User: What surface of this Bacteroidota lipoprotein does the minibinder cover?

Target: MSRIILLAFILVSCNAAKPQATINPQQLAEVVLGKGLQEFYNESQTHILFVQQAAAYPNQPIKFLIIEKASGKALFEKSFRPGYVKWLNNNTIEYEDLPGIARQNEGNYIKTWTIPPAAQAH

Starting binder: SMSMKEELELIMEAFEKGDPDAAKSLVDLIRENKRKGKGKEAKKLVKKASKEYNLNFDQYEFLFQ

In silico complex, binder last:
Amino acid sequence: MSRIILLAFILVSCNAAKPQATINPQQLAEVVLGKGLQEFYNESQTHILFVQQAAAYPNQPIKFLIIEKASGKALFEKSFRPGYVKWLNNNTIEYEDLPGIARQNEGNYIKTWTIPPAAQAH
Amino acid sequence: SMSMKEELELIMEAFEKGDPDAAKSLVDLIRENKRKGKGKEAKKLVKKASKEYNLNFDQYEFLFQ
């Protein structure tokens, strides 16, 4: 009688769950902003813009969040009344944050945010 | 009532067990205590827990801004 069964216990060492505080960018964005997010990568795909759906507009501000893909770090969170929000170029977000009240000049509500290059260059 | 430290300890245990809701619990804890004007206390406790539990919380530092 051969006893080969003991060797089977060596084969699988497992993918035990790792106790980590770190989570992937999509999970972090859902934790921070809720479900149903739109996501837009910059051109180099190093950063992700997450935007809440404006499901029951009309009068609610929504949020966006920028996450650095490689580190999983959230870099900027902003509540705004869309307008819109988009990548202007590889390093800069442009967003229009509309007031709830009439205004004279629409161009005054466009704002930008730029990825901090100095923190990453060092 | 449970202290911020006691709530954080439960959250750390949840991270260790791989509880998928642990991250949300941490974000909610930080946001609530920041709203109460206890943001600096929360930051200190989270940094201490990071060292004690050997868990990296850099992803959540933006919440203290």

Reply: It covers the target's loop from K18 to I23, a helical patch including L28, V31 and V32, and a loop and strand from S71 to E77. The site mixes exposed backbone, hydrophobic side chains and some charge. All structures and outcomes here are computed rather than measured, with binding changes reflecting how a structure predictor rates each variant's interface.

User: What does Q59Y do in the binder's fourth helix?

Reply: It is predicted to bind worse. Q59 lies against the target's T22, I23 and G72, hydrogen-bonding to the backbone of I23 and G72. With tyrosine, the binder has no reliable placement, perhaps because a bulky ring cannot stand in for the slim amide. The starting design remains the incumbent, the best so far.

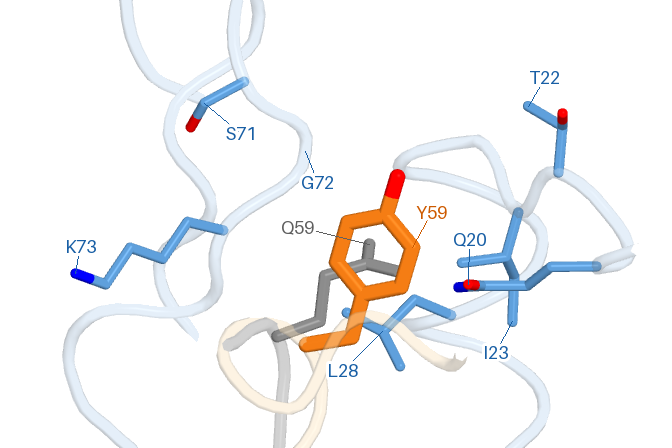
Q59Y near the target's T22, I23 and G72, with the old side chain gray, the new one orange and target residues blue. These views use one predicted model apiece and draw its polar contacts as dashes; the discussion ignores those that don't recur across predictions.

User: And G18D+S25N+E61S?

Reply: This variant comes out far ahead in the prediction and becomes the incumbent. Binder positions 18, in a loop, and 25, in the second helix, have no lasting target contact before or after, while S61 in the fourth helix only grazes the target's K73.

The larger changes lie elsewhere. The binder's N54 gains hydrogen bonds to the backbone of target K18 and P19 and rests against Q20, while binder F15, F57 and Y60 lose contacts with target A21. That rearrangement may explain the gain, but no single mutation can be credited.

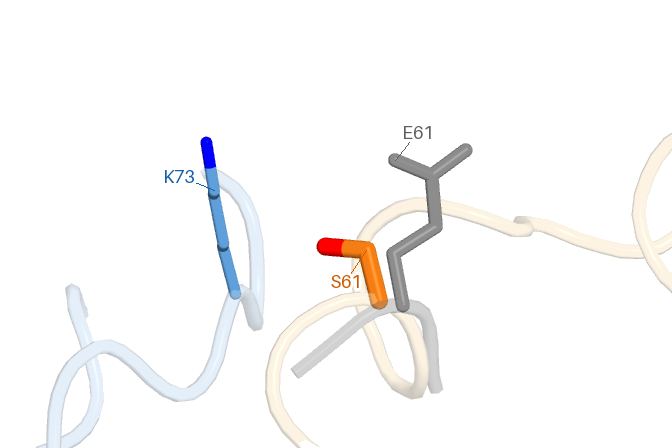
E61S beside the target's K73.

User: How does A23L+K24E+Q59Y fare?

Reply: It ranks far lower. In the incumbent's second helix, A23 touches the target's V31 and K24 brushes it, while Q59 bonds to target backbone. The variant cannot be docked with confidence. Q59Y is a suspect, having hurt alone, but the other mutations are not separated from it.

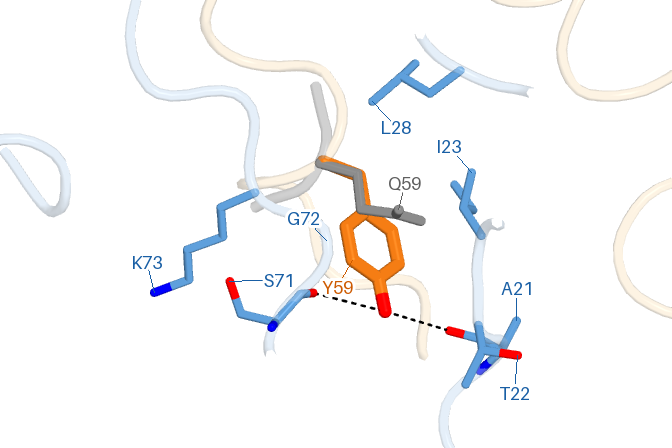
Q59Y among the target's T22, I23, L28 and G72.

User: What about Y60F, in the fourth helix?

Reply: The prediction puts it behind. Y60 sits against the target's L28; phenylalanine keeps that contact and adds target I23, which binder F15 now also reaches. The mutation removes only a hydroxyl, and these contacts do not explain the drop.

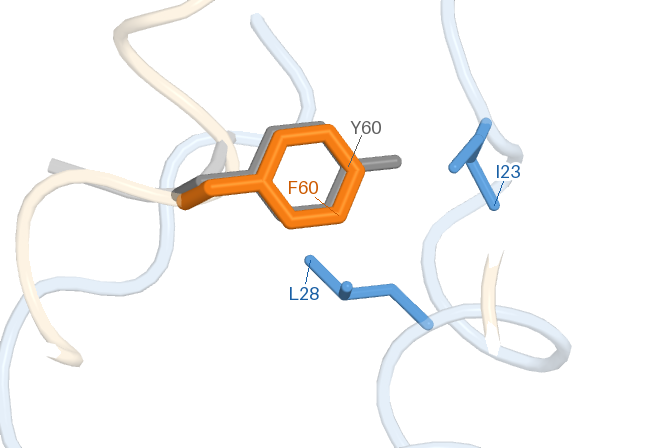
Y60F with the target's I23 and L28.

User: What happens with R31L+N54H+L55H?

Reply: It is predicted to bind far worse, with no dependable pose. In the binder's second helix, R31 hydrogen-bonds to the backbone of target V32 and forms a salt bridge with E77, despite the like charge of nearby K63. Binder loop residues N54 and L55 hold the target's K18 to A21 stretch, largely through its backbone. Leucine cannot replace arginine's polar bonds, and histidines may fit the loop poorly, but the blame cannot be divided.

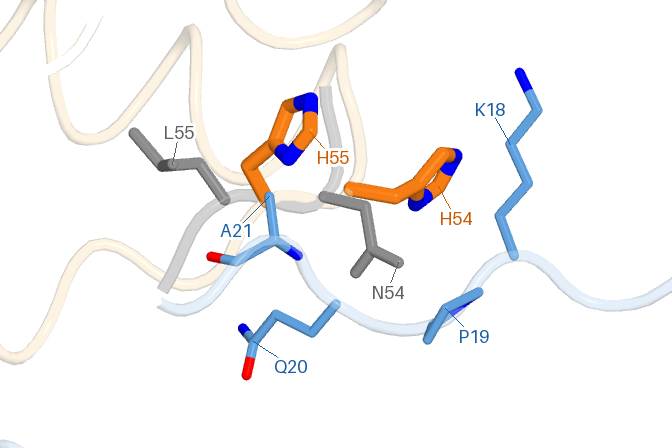
N54H+L55H, laid onto the earlier design's pose, beside the target's K18, P19, Q20 and A21.

User: And D58Y, in the fourth helix?

Reply: That falls far behind in the prediction. D58 lies against the target's K73, whereas the tyrosine variant finds no convincing position. A large neutral ring probably suits the lysine's surroundings less than a small acid does.

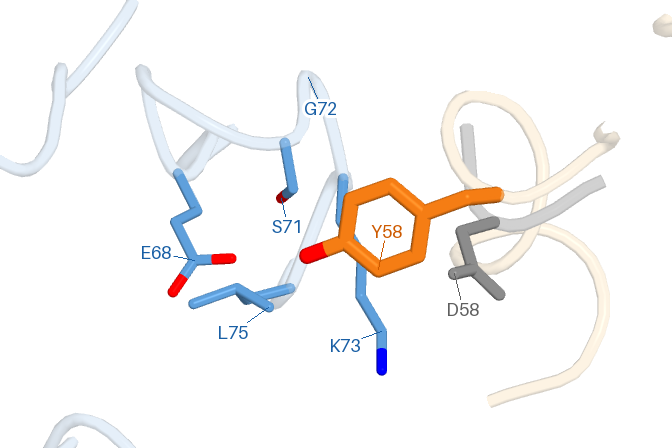
D58Y, laid onto the earlier design's pose, near the target's S71, G72, K73 and L75.

User: What does R31Q do?

Reply: It ranks lower. Glutamine makes no persistent target contact, giving up arginine's bonds to the target's V32 backbone and E77. Being shorter and neutral, it avoids the like charge of target K63, but apparently loses more than it gains.

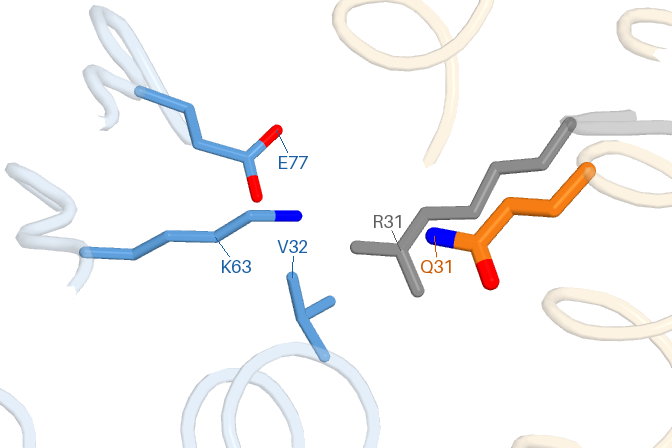
R31Q with the target's V32, K63 and E77.

User: And R31Q+L55M?

Reply: This too is predicted to bind worse than the incumbent. Q31 only skims the target's V32. L55 has a backbone hydrogen bond to target Q20 and touches A21, whereas M55 leans on P19. Binder N54 loses its contacts with target K18, P19 and Q20, while binder F15 and F57 return to target A21 and binder A23 meets target I23. The loop thus resembles the start's, and methionine does not rescue R31Q.

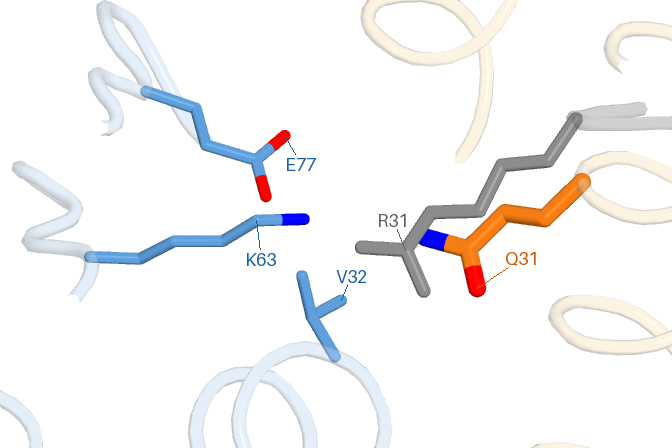
R31Q in the double variant, with the target's V32, K63 and E77.

User: How about F62I, in the fourth helix?

Reply: It is predicted to bind better and becomes the incumbent. F62 touches the target's V32, L65, A74 and E77. Isoleucine keeps A74 and E77, leaves the other two and picks up F76. Binder R31 also no longer sits close to target K63. A compact, branched side chain may fit the strand better, and eased repulsion could help.

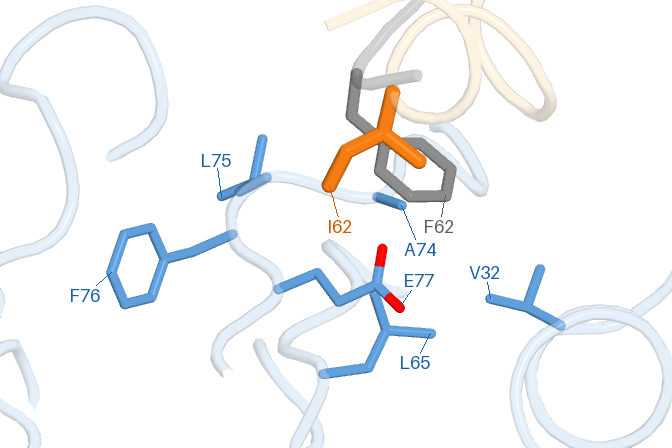
F62I among the target's V32, L65, A74, F76 and E77.

User: What comes of A23L+Q59S?

Reply: The variant ranks far lower. Binder position 23 expands from touching target I23 to reaching Q27, L28 and V31 as well. S59 keeps a hydrogen bond to target G72, touches I23 and pairs backbones with A74, but loses glutamine's bond to the I23 backbone and its contacts with T22 and L28. Binder Y60 shifts from target L28 to I23, and binder N56 leaves target T22. Serine may be too short to bridge both target loops, though it is not tested alone.

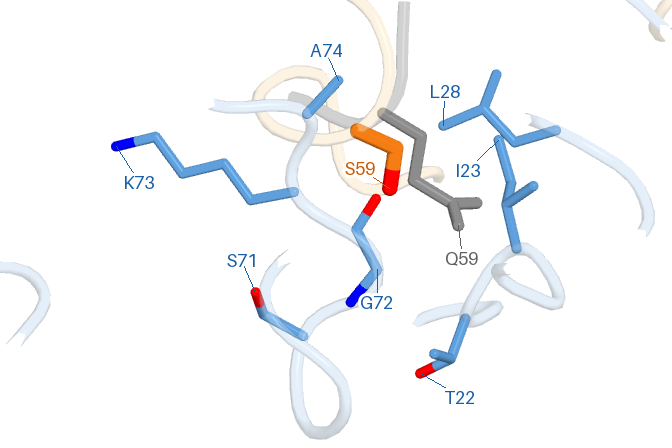
Q59S with the target's T22, I23, G72 and A74.

User: And D58H+Y60L?

Reply: In the prediction it comes out far behind, and its placement is uncertain. It replaces both the acid beside the target's K73 and the aromatic ring against L28. Either loss could be responsible.

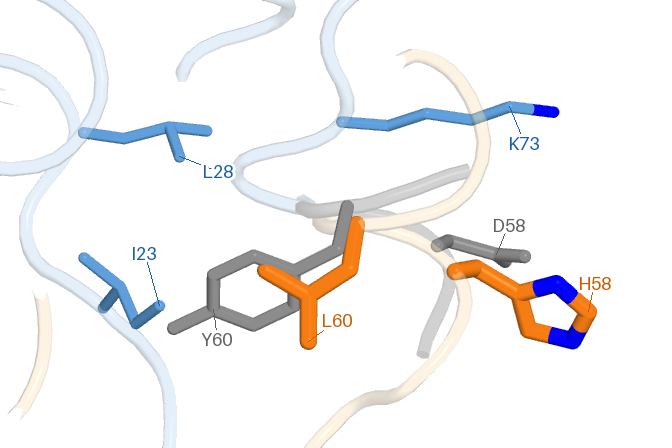
D58H+Y60L with the target's I23, L28 and K73.

User: How does A23L+D58E do?

Reply: It ranks higher and is the new incumbent. Binder L23 again spreads beyond alanine's reach, across the target's I23, Q27, L28 and V31, and E58 keeps an acid against K73. Binder Q59 adds contact with target I23 and backbone pairing with A74. Binder Y60 moves from target L28 to I23, and binder N56 gives up target A21 and T22.

Leucine plausibly fills out the hydrophobic patch, though neither mutation is isolated. Its contacts match those in A23L+Q59S, which points to serine as the likelier problem there.

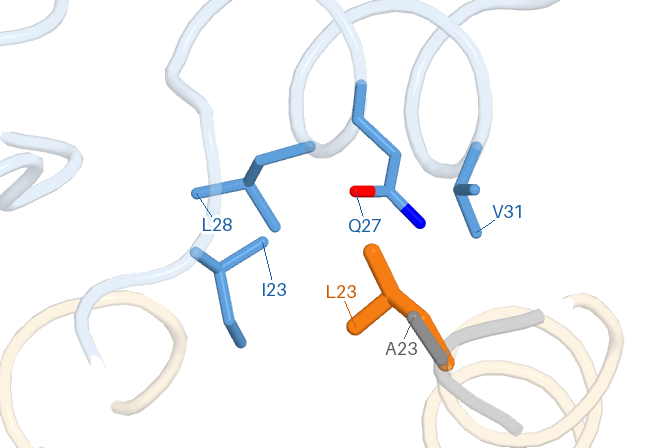
A23L with the target's I23, Q27, L28 and V31.

User: What about Q59N+I62L?

Reply: Predicted binding is far worse, and no trustworthy pose emerges. Q59 links the target's I23 and G72, and I62 lies along target A74 through E77. Asparagine shortens the amide's reach and leucine moves the branch point, so either could spoil a close fit.

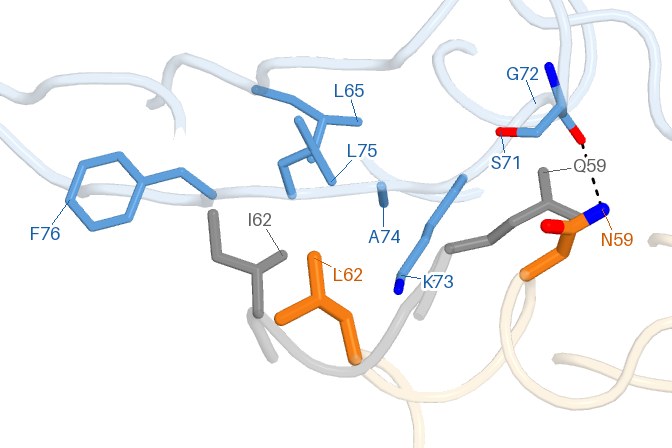
Q59N+I62L with the target's G72, A74, L75 and F76.

User: And P20E, in the loop before the binder's second helix?

Reply: It ranks about level, so the incumbent stays. Proline and glutamate both make only glancing contact with the target's Q27, suggesting that this position contributes little directly.

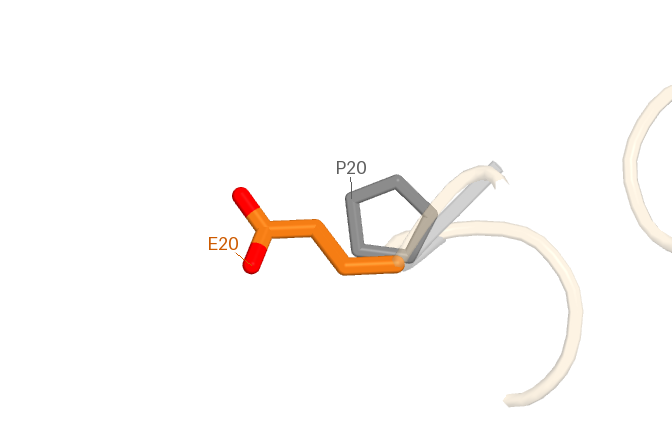
P20E, with no target residue close enough to be drawn.

User: What does P20N+R31V do?

Reply: It is predicted to bind far worse, with no settled docking. Binder P20 merely brushes target Q27, but R31 hydrogen-bonds to the target's V32 backbone, which a valine side chain cannot do. Since P20E is tolerated and R31Q is not, R31V is the likelier cause.

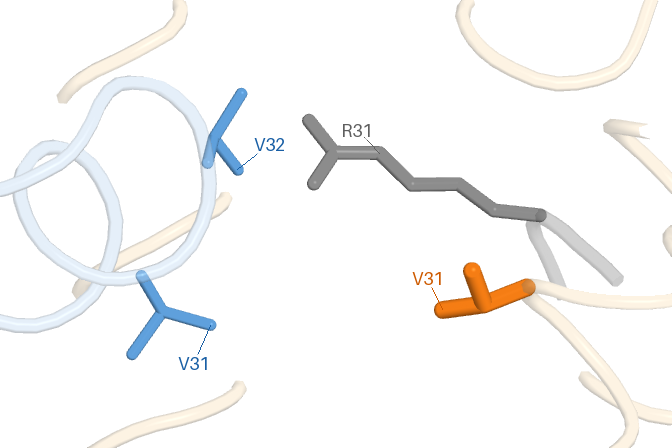
R31V, laid onto the earlier design's pose, near the target's V31 and V32.

User: How does Q59Y fare on this incumbent?

Reply: It comes out far behind in the prediction. Glutamine's bonds to the target's I23, G72 and A74 give way to an unresolved binding mode. The mutations carried forward do not appear to make tyrosine acceptable.

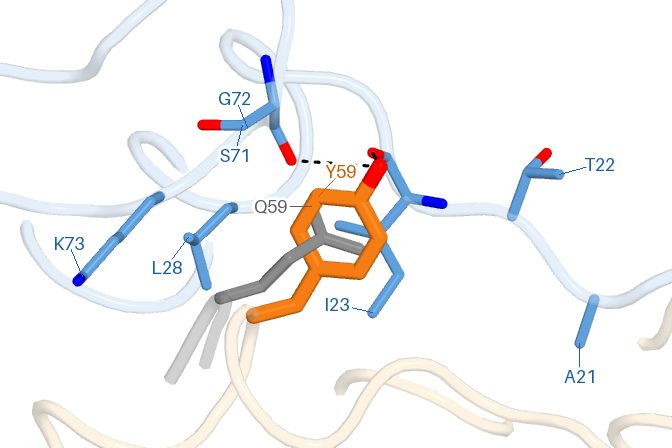
Q59Y near the target's T22, I23, G72 and K73.

User: And L55P?

Reply: It ranks far lower, and the model cannot place it reliably. Binder L55 makes a backbone hydrogen bond with the target's Q20. Proline lacks a backbone NH and restricts the chain's shape, either of which could disrupt the pairing of these loops.

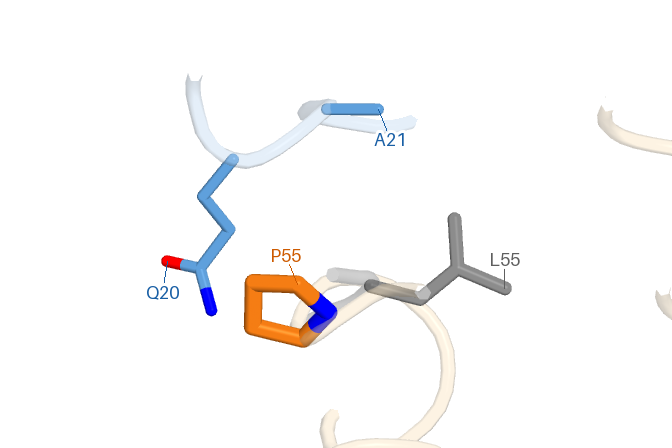
L55P, laid onto the earlier design's pose, beside the target's Q20 and A21.

User: Which design is best overall?

Reply: The one carrying G18D+A23L+S25N+D58E+E61S+F62I. It is predicted to bind far better than the start, with a confidently modelled interface.

Final binder: SMSMKEELELIMEAFEKDDPDALKNLVDLIRENKRKGKGKEAKKLVKKASKEYNLNFEQYSILFQ

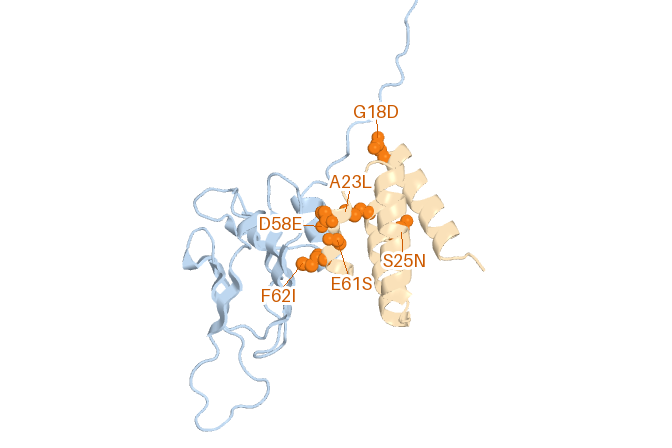
The final complex, with the target pale blue, the binder pale orange and side chains that differ from the start as orange spheres.

User: What does this target want from a binder?

Reply: The predictions favor polar groups that meet its exposed backbone: binder Q59 bridging target I23 and G72, binder N54 and L55 along target K18 to A21, and binder R31 reaching target V32.

Around these they favor fitted hydrophobic side chains. Binder L23 and V27 cover the target's helical patch, binder L63 meets target V32, and isoleucine at binder position 62 follows target A74 to E77. Tyrosine is preferred to phenylalanine at binder position 60, and the best design keeps an acid at 58 beside target K73. Binder position 20 tolerates glutamate.

The predictions argue against tyrosine at binder positions 58 or 59, proline at 55, and trading away R31. Shortening Q59 also looks unfavorable, although that evidence comes only from combined mutations.